Engineer: The target is a response regulator receiver domain-containing protein from Sphingobacteriaceae.

Target sequence: MIKKILICDDDEGILDITGLLLESYGYQVTLEPDSSLLIPRIRSEKPDLLIIDIWMPILMGDEIVRILKKDEETAGIPVIMFSASRESKRIASEVGADDYIAKPFNIEDLTNKIRALE

Starting nanobody, numbered sequentially along the chain: EVQLVESGGGLVQPGGSLRLSCAASGFTFSRSNMSWVRQAPGKGLEWIGRISILGYPLYNPSLESLVTISRDNSKNTLYLQMNSLRAEDTATYYCARIGKSYKGPYDYEGYDVWGQGTTVTVSS

The two are predicted to dock like this:
Amino acid sequence: MIKKILICDDDEGILDITGLLLESYGYQVTLEPDSSLLIPRIRSEKPDLLIIDIWMPILMGDEIVRILKKDEETAGIPVIMFSASRESKRIASEVGADDYIAKPFNIEDLTNKIRALE
Amino acid sequence: EVQLVESGGGLVQPGGSLRLSCAASGFTFSRSNMSWVRQAPGKGLEWIGRISILGYPLYNPSLESLVTISRDNSKNTLYLQMNSLRAEDTATYYCARIGKSYKGPYDYEGYDVWGQGTTVTVSS
């Protein structure tokens, strides 16, 4: 069910590694390091899943998720939020994200969470 | 010149309330994400909360029930409302601008402009 994954994080190292690992599990992955470009990209690509970092410098992940969940065209896209901060789980719940994962994570934990949203 | 100037600190009794202001100049305030951070005497920095360019606040969970952050873009001013103050809230309170290298609220090097701080003393 989930095939197309869009990942947004301003840390290009995390993006590159996570993208390669998810591709090795058969997912089609788009990487977006610039949060200001994320909403237009979501609307054009229509991903099956968004993975998004909370703490980014321009548009923050919590704000983006609030916007997406209020728009009927995007509210149905499952969202996993990730961050190193202890606030991540509570913030994810408050903005309506479907799940959260703490950094650092192993790929098996991430793929289990993706499968749970299928 | 880029500048942040806090004001409104002072002596307050336990249980009291106080509103701090932060006047911003030299940059486009309405396009900047802003934080409040405090430092108790002899302690490290403690993030209080942040308010985004869209006006959405997020707070340190340990302080969320005691504080409200707001902004007035027409006055280039950031505010911190504090209620039910306790002796442990005695600290210097800083406003800070979130910069391009920001990695999260506890990455204090990610704040690229700081005010000089305003001191709040909670004492009977």

Analyst: Every structure and outcome here is a computed prediction, with no experimental confirmation.

Engineer: True or false: p.Tyr56Phe with p.Lys100Pro in the binder strengthens binding.

Analyst: False; predicted binding is essentially unchanged. In CDR2, Phe56 lies against target Glu63 and Arg66 just as tyrosine does, suggesting the hydroxyl adds little here. In CDR3, position 100 only grazes target Pro57 with either side chain. The starting sequence remains the working design.

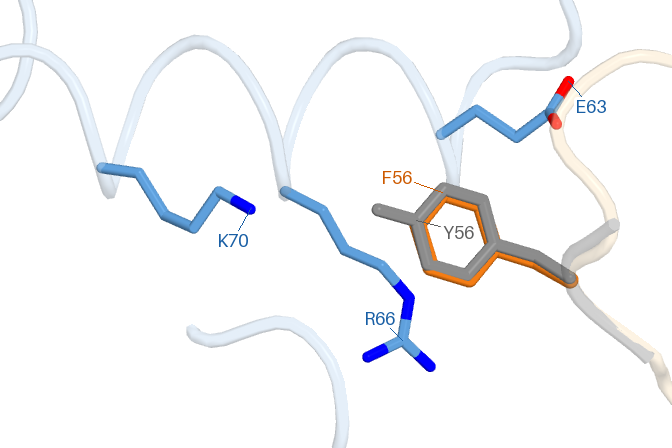
Binder p.Tyr56Phe, with the old side chain gray, the new one orange, and target Glu63, Arg66 and Lys70 blue. In every panel, a dashed line is a polar contact in that particular model; the discussion ignores those that don't recur across predictions.

Engineer: If you tried p.Leu54Phe with p.Lys103Thr, what would you anticipate?

Analyst: A predicted decline, so neither is kept. Beforehand, CDR2 Leu54 rests on target Glu63, and CDR3 Lys103 forms a salt bridge with target Asp10. The variant has no reliable placement, so crowding by the ring and loss of the charge pair are only possible causes.

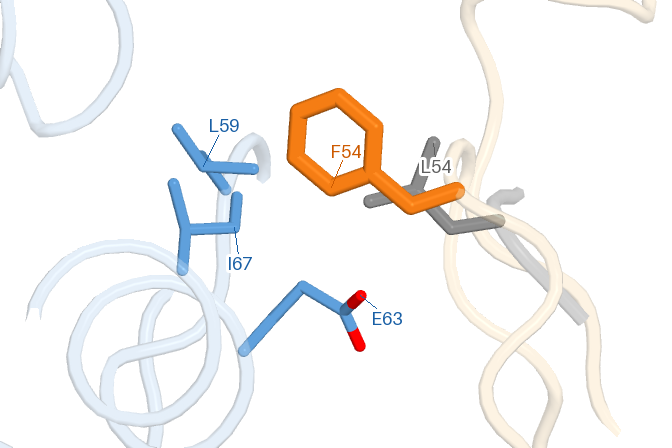
Binder p.Leu54Phe with target Leu59, Glu63 and Ile67.

Engineer: Would p.Lys100Pro with p.Tyr102Val be worth keeping?

Analyst: Yes, predicted binding improves, and both enter the working design. Pro100 now sits against target Pro57. Nearby in CDR3, Tyr102 spans target Trp55, Pro57 and Met60, whereas valine reaches only Trp55.

The smaller side chain may let the binder settle differently. Its Arg50 meets target Trp55, its Ile53 meets target Ile58, and its Leu54 backbone hydrogen-bonds to target Glu63, although hydrogen bonds to target Pro57 and Arg90 disappear.

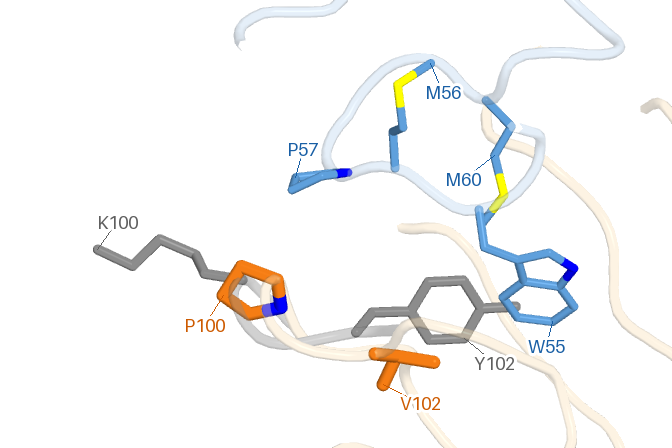
Binder p.Tyr102Val and p.Lys100Pro with target Trp55, Met56, Pro57 and Met60.

Engineer: Can I order p.Tyr56Phe with p.Gly104Asp without worrying about losing binding?

Analyst: No, binding is predicted to drop, so the working design stands. Phe56 retains the contacts with target Glu63 and Arg66. In CDR3, Gly104 skims target Trp55, while aspartate reaches target Ser85. Binder Leu54 gains target Leu59, but binder Ser52, Leu58 and Glu64 lose packing against target Glu63, Trp55 and Arg90, respectively, which may outweigh the gains.

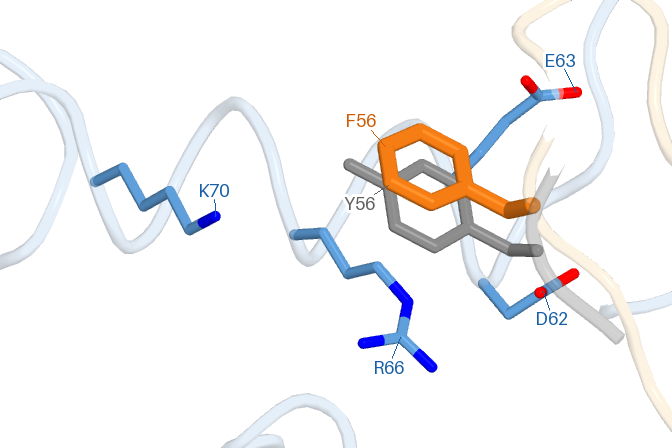
Binder p.Tyr56Phe with target Asp62, Glu63, Arg66 and Lys70.

Engineer: What is the expected outcome of p.Ser52His with p.Lys103Ala?

Analyst: Greatly diminished binding in the prediction, so both are dropped. CDR2 Ser52 touches and hydrogen-bonds to target Glu63, while Lys103 now only brushes target Asp11 and Trp55. Histidine may be too bulky for the serine's space, but there is no dependable variant structure to show it.

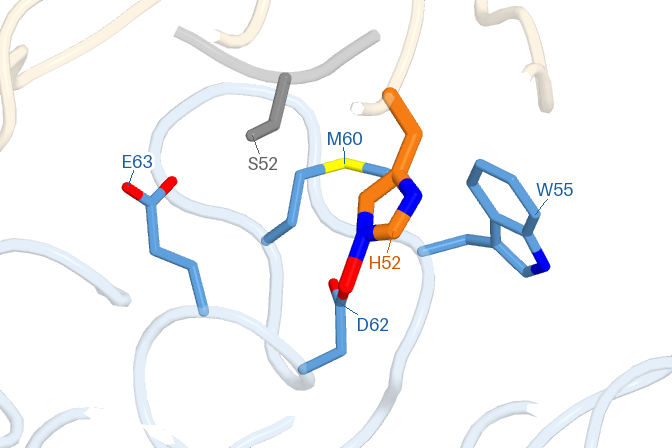
Binder p.Ser52His with target Trp55, Met60, Asp62 and Glu63.

Engineer: Does the variant with p.Ser52Gly and p.Ile98Met lose affinity?

Analyst: No, it gains predicted affinity, and both join the working design. In CDR3, Ile98 contacts target Trp55, and the longer, flexible methionine covers target Met60 too, a plausible fit for this hydrophobic patch.

Gly52 gives up the hydrogen bond to target Glu63, but the binder's Ile53 backbone makes one instead, and binder Ile53 and Leu54 both reach target Leu59. Glycine may let CDR2 nestle closer, though either substitution could drive the gain.

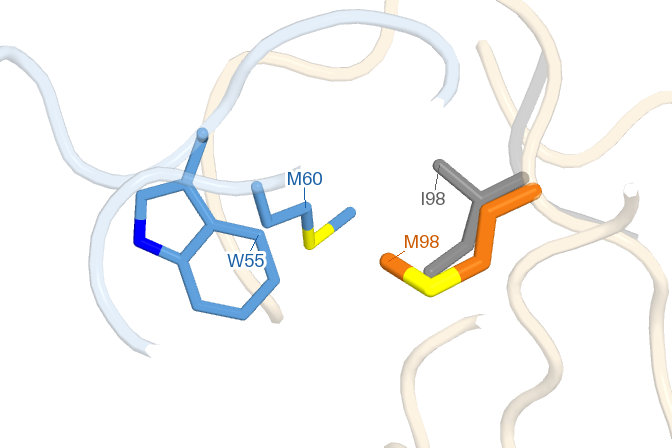
Binder p.Ile98Met with target Trp55 and Met60.

Engineer: True or false: p.Asn33Phe with p.Lys103Val strengthens binding.

Analyst: False; predicted binding is far weaker, and neither is kept. CDR1 Asn33 hydrogen-bonds to the backbone of target Ile58 and lies against target Met60, while Lys103 hardly reaches target Trp55. Phenylalanine cannot make that bond, which may matter, but the variant's placement is too uncertain to tell.

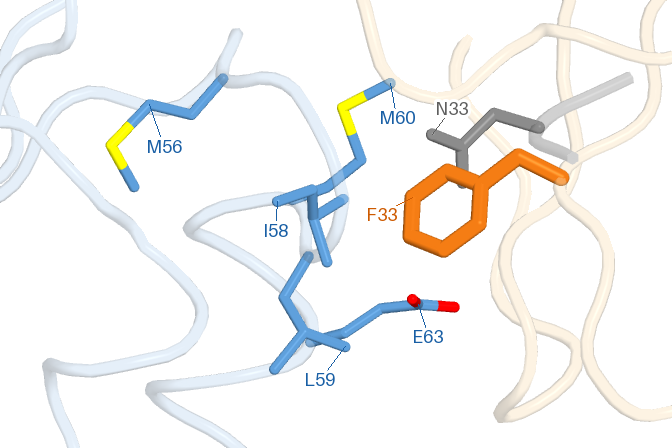
Binder p.Asn33Phe with target Met56, Ile58, Leu59, Met60 and Glu63.

Engineer: What would you anticipate from p.Arg50Lys with p.Gly52Ser?

Analyst: A steep predicted decline, leaving the working design unchanged. CDR2 Arg50 lies across target Trp55 and Met60 and forms a salt bridge with target Asp62. Gly52 just grazes target Glu63. No trustworthy complex emerges, so lysine's shorter reach and serine's added bulk are both suspects.

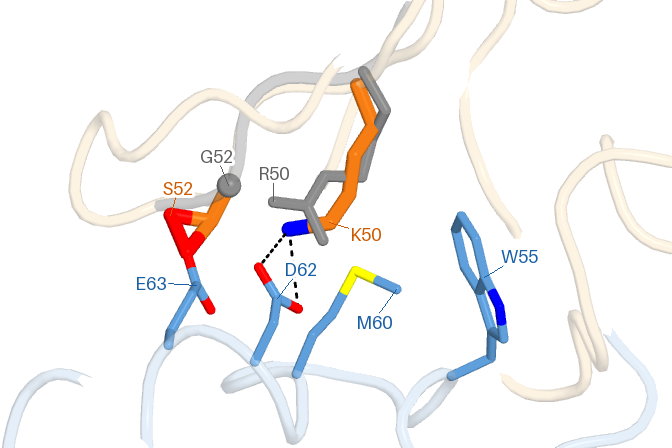
Binder p.Arg50Lys and p.Gly52Ser with target Trp55, Met60, Asp62 and Glu63.

Engineer: If p.Tyr56Phe and p.Gly104Asp were adopted on the present working design, would they be worth keeping?

Analyst: Yes, predicted binding improves, and both are carried forward. Phe56 loses the hydrogen bond that tyrosine now makes to target Lys70, but keeps its backbone bond to target Glu63 and its packing against Glu63 and Arg66. Asp104 again reaches target Ser85, and binder Tyr106 gains packing against target Glu87.

The packing lost with this pair in round four is not a cost this time. The reversal suggests that the pair's effect depends on binder Gly52, Met98 or both.

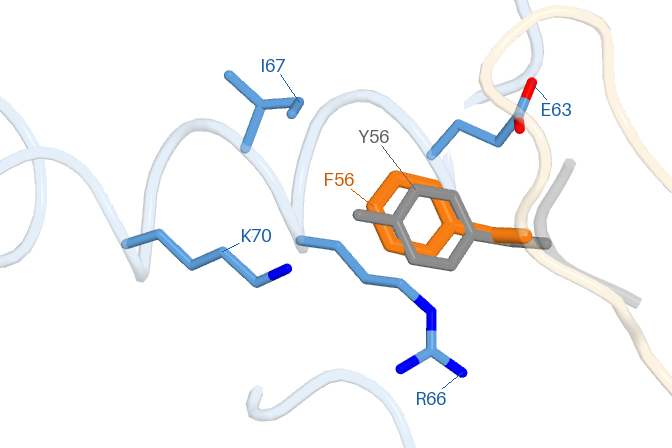
Binder p.Tyr56Phe with target Glu63, Arg66, Ile67 and Lys70.

Engineer: Can I order p.Arg31Tyr with p.Arg50Lys without losing binding?

Analyst: Yes, binding is predicted to hold steady, though neither is adopted. CDR1 position 31 scarcely meets target Ile58 either way. Lys50 preserves arginine's contacts with target Trp55 and Met60 and its salt bridge to Asp62. That shifts suspicion for round eight toward the serine.

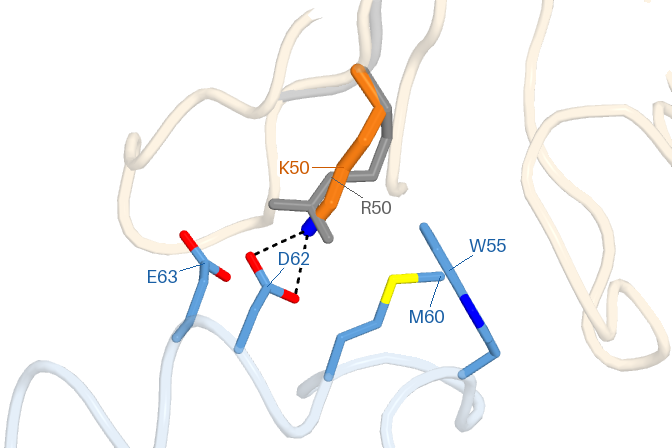
Binder p.Arg50Lys with target Trp55, Met60, Asp62 and Glu63.

Engineer: What is the expected outcome of p.Gly52Ser with p.Lys103Gly?

Analyst: Much weaker predicted binding, so both are set aside. Gly52 only skims target Glu63, as Lys103 does target Trp55 and Ser85, and the variant cannot be placed reliably. Such faint contacts don't explain the loss; altered loop shape or flexibility might.

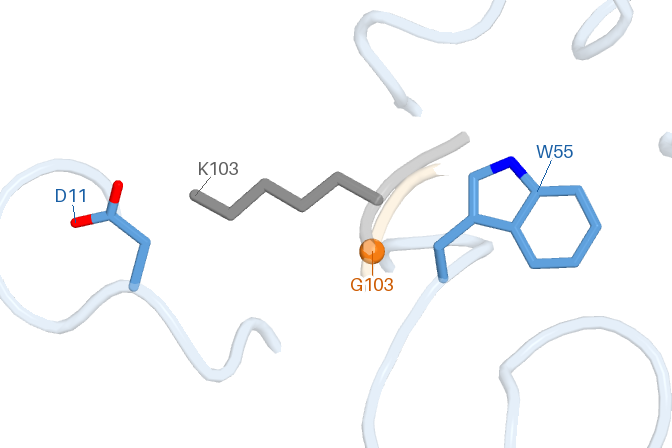
Binder p.Lys103Gly with target Asp11 and Trp55.

Engineer: Does the variant with p.Gly52Ser and p.Pro100Lys lose affinity?

Analyst: Yes, predicted affinity falls sharply, and the working design stays. Lys100 still contacts target Pro57, and Ser52 regains its hydrogen bond to target Glu63. However, the backbones of binder Ile53 and Gly55 lose their bonds to that glutamate, and binder Leu54 leaves target Ile67. Serine may be making one bond at the expense of two, though losing proline's rigidity could also contribute.

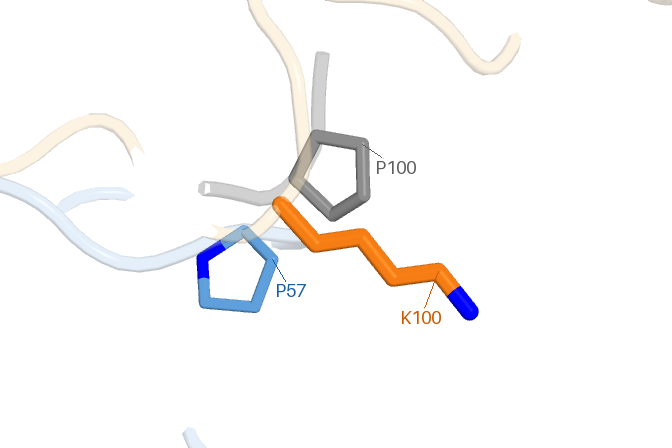
Binder p.Pro100Lys with target Pro57.

Engineer: True or false: p.Arg50Ile with p.Leu58Ile strengthens binding.

Analyst: False; predicted binding is about the same, so neither is adopted. Ile50 keeps target Trp55 but loses Met60 and the Asp62 salt bridge. At CDR2 position 58, isoleucine retains leucine's contacts with target Asp62 and Ile91 and adds Trp55. The binder's Lys103 backbone also gains a hydrogen bond to target Trp55. The salt bridge seems dispensable, at least alongside these gains.

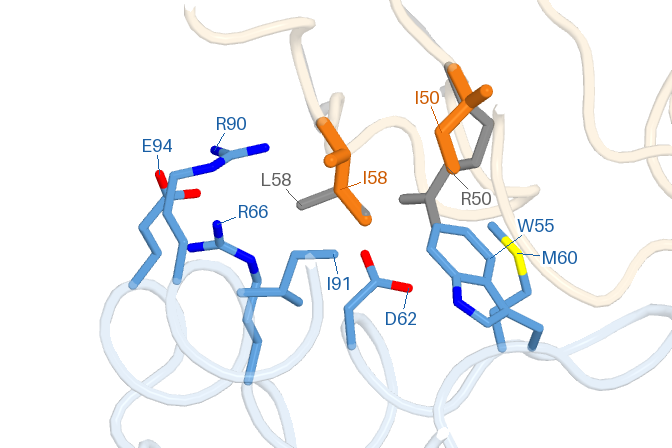
Binder p.Leu58Ile and p.Arg50Ile with target Trp55, Met60, Asp62, Arg66, Arg90, Ile91 and Glu94.

Engineer: If you tried p.Val102Phe with p.Lys103Tyr, what would you anticipate?

Analyst: A predicted decline, so neither is kept. Phe102 rests on target Trp55, which valine now hardly reaches, while Tyr103 stays as marginal to target Trp55 and Ser85 as lysine. Binder Pro100 loses target Pro57, suggesting that the added bulk shifts CDR3.

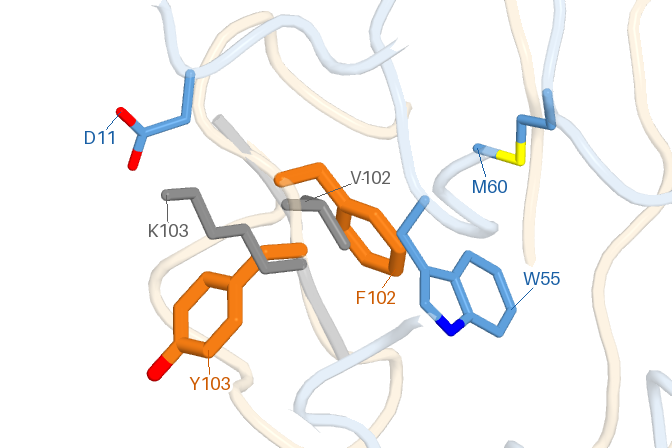
Binder p.Lys103Tyr and p.Val102Phe with target Asp11, Trp55 and Met60.

Engineer: Would p.Phe56Ser with p.Pro100Val be worth keeping?

Analyst: No, predicted binding declines greatly. Ser56 adds a hydrogen bond to target Glu63 but loses the ring's contact with target Arg66. Val100 still meets target Pro57, without proline's backbone constraint. Either loss could be responsible, and a new salt bridge from binder Glu64 to target Arg90 evidently cannot compensate.

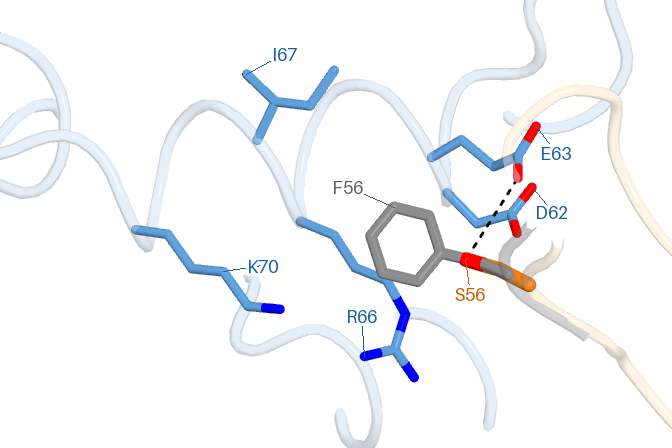
Binder p.Phe56Ser with target Asp62, Glu63, Arg66, Ile67 and Lys70.

Engineer: Which design comes out best overall?

Analyst: The working design from round nine, carrying p.Ser52Gly, p.Tyr56Phe, p.Ile98Met, p.Lys100Pro, p.Tyr102Val and p.Gly104Asp. It is predicted to bind far better than the start, with a confidently modelled interface.

Final sequence: EVQLVESGGGLVQPGGSLRLSCAASGFTFSRSNMSWVRQAPGKGLEWIGRIGILGFPLYNPSLESLVTISRDNSKNTLYLQMNSLRAEDTATYYCARMGPSVKDPYDYEGYDVWGQGTTVTVSS

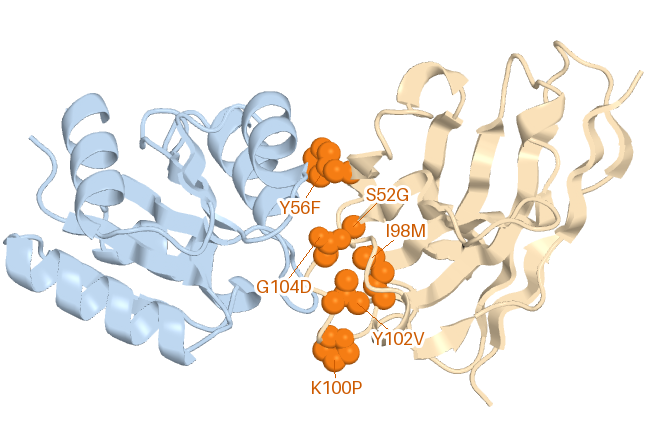
The final complex, with the target pale blue, the binder pale orange and the changed side chains as orange spheres.

Engineer: What does this target want from a binder?

Analyst: The predictions favor a CDR2 whose backbone, from positions 53 to 56, hydrogen-bonds to target Glu63, with glycine at 52 and an aromatic ring at 56 against target Arg66. They also favor hydrophobic cover: binder Ile53 and Leu54 on target Leu59, binder Met98 on target Trp55 and Met60, and binder Pro100 on target Pro57. Binder Asn33 and Tyr106 supply hydrogen bonds to target Ile58 and Glu87, while binder position 50 can reach target Trp55 with arginine, lysine or isoleucine.

In the binder, they disfavor restoring Ser52, shrinking Phe56, replacing Pro100, or putting phenylalanine at 33, 54 or 102. Every round replacing Lys103 also fares worse, despite its mostly faint contacts. All substitutions come in pairs, so each of these single-position preferences remains an inference.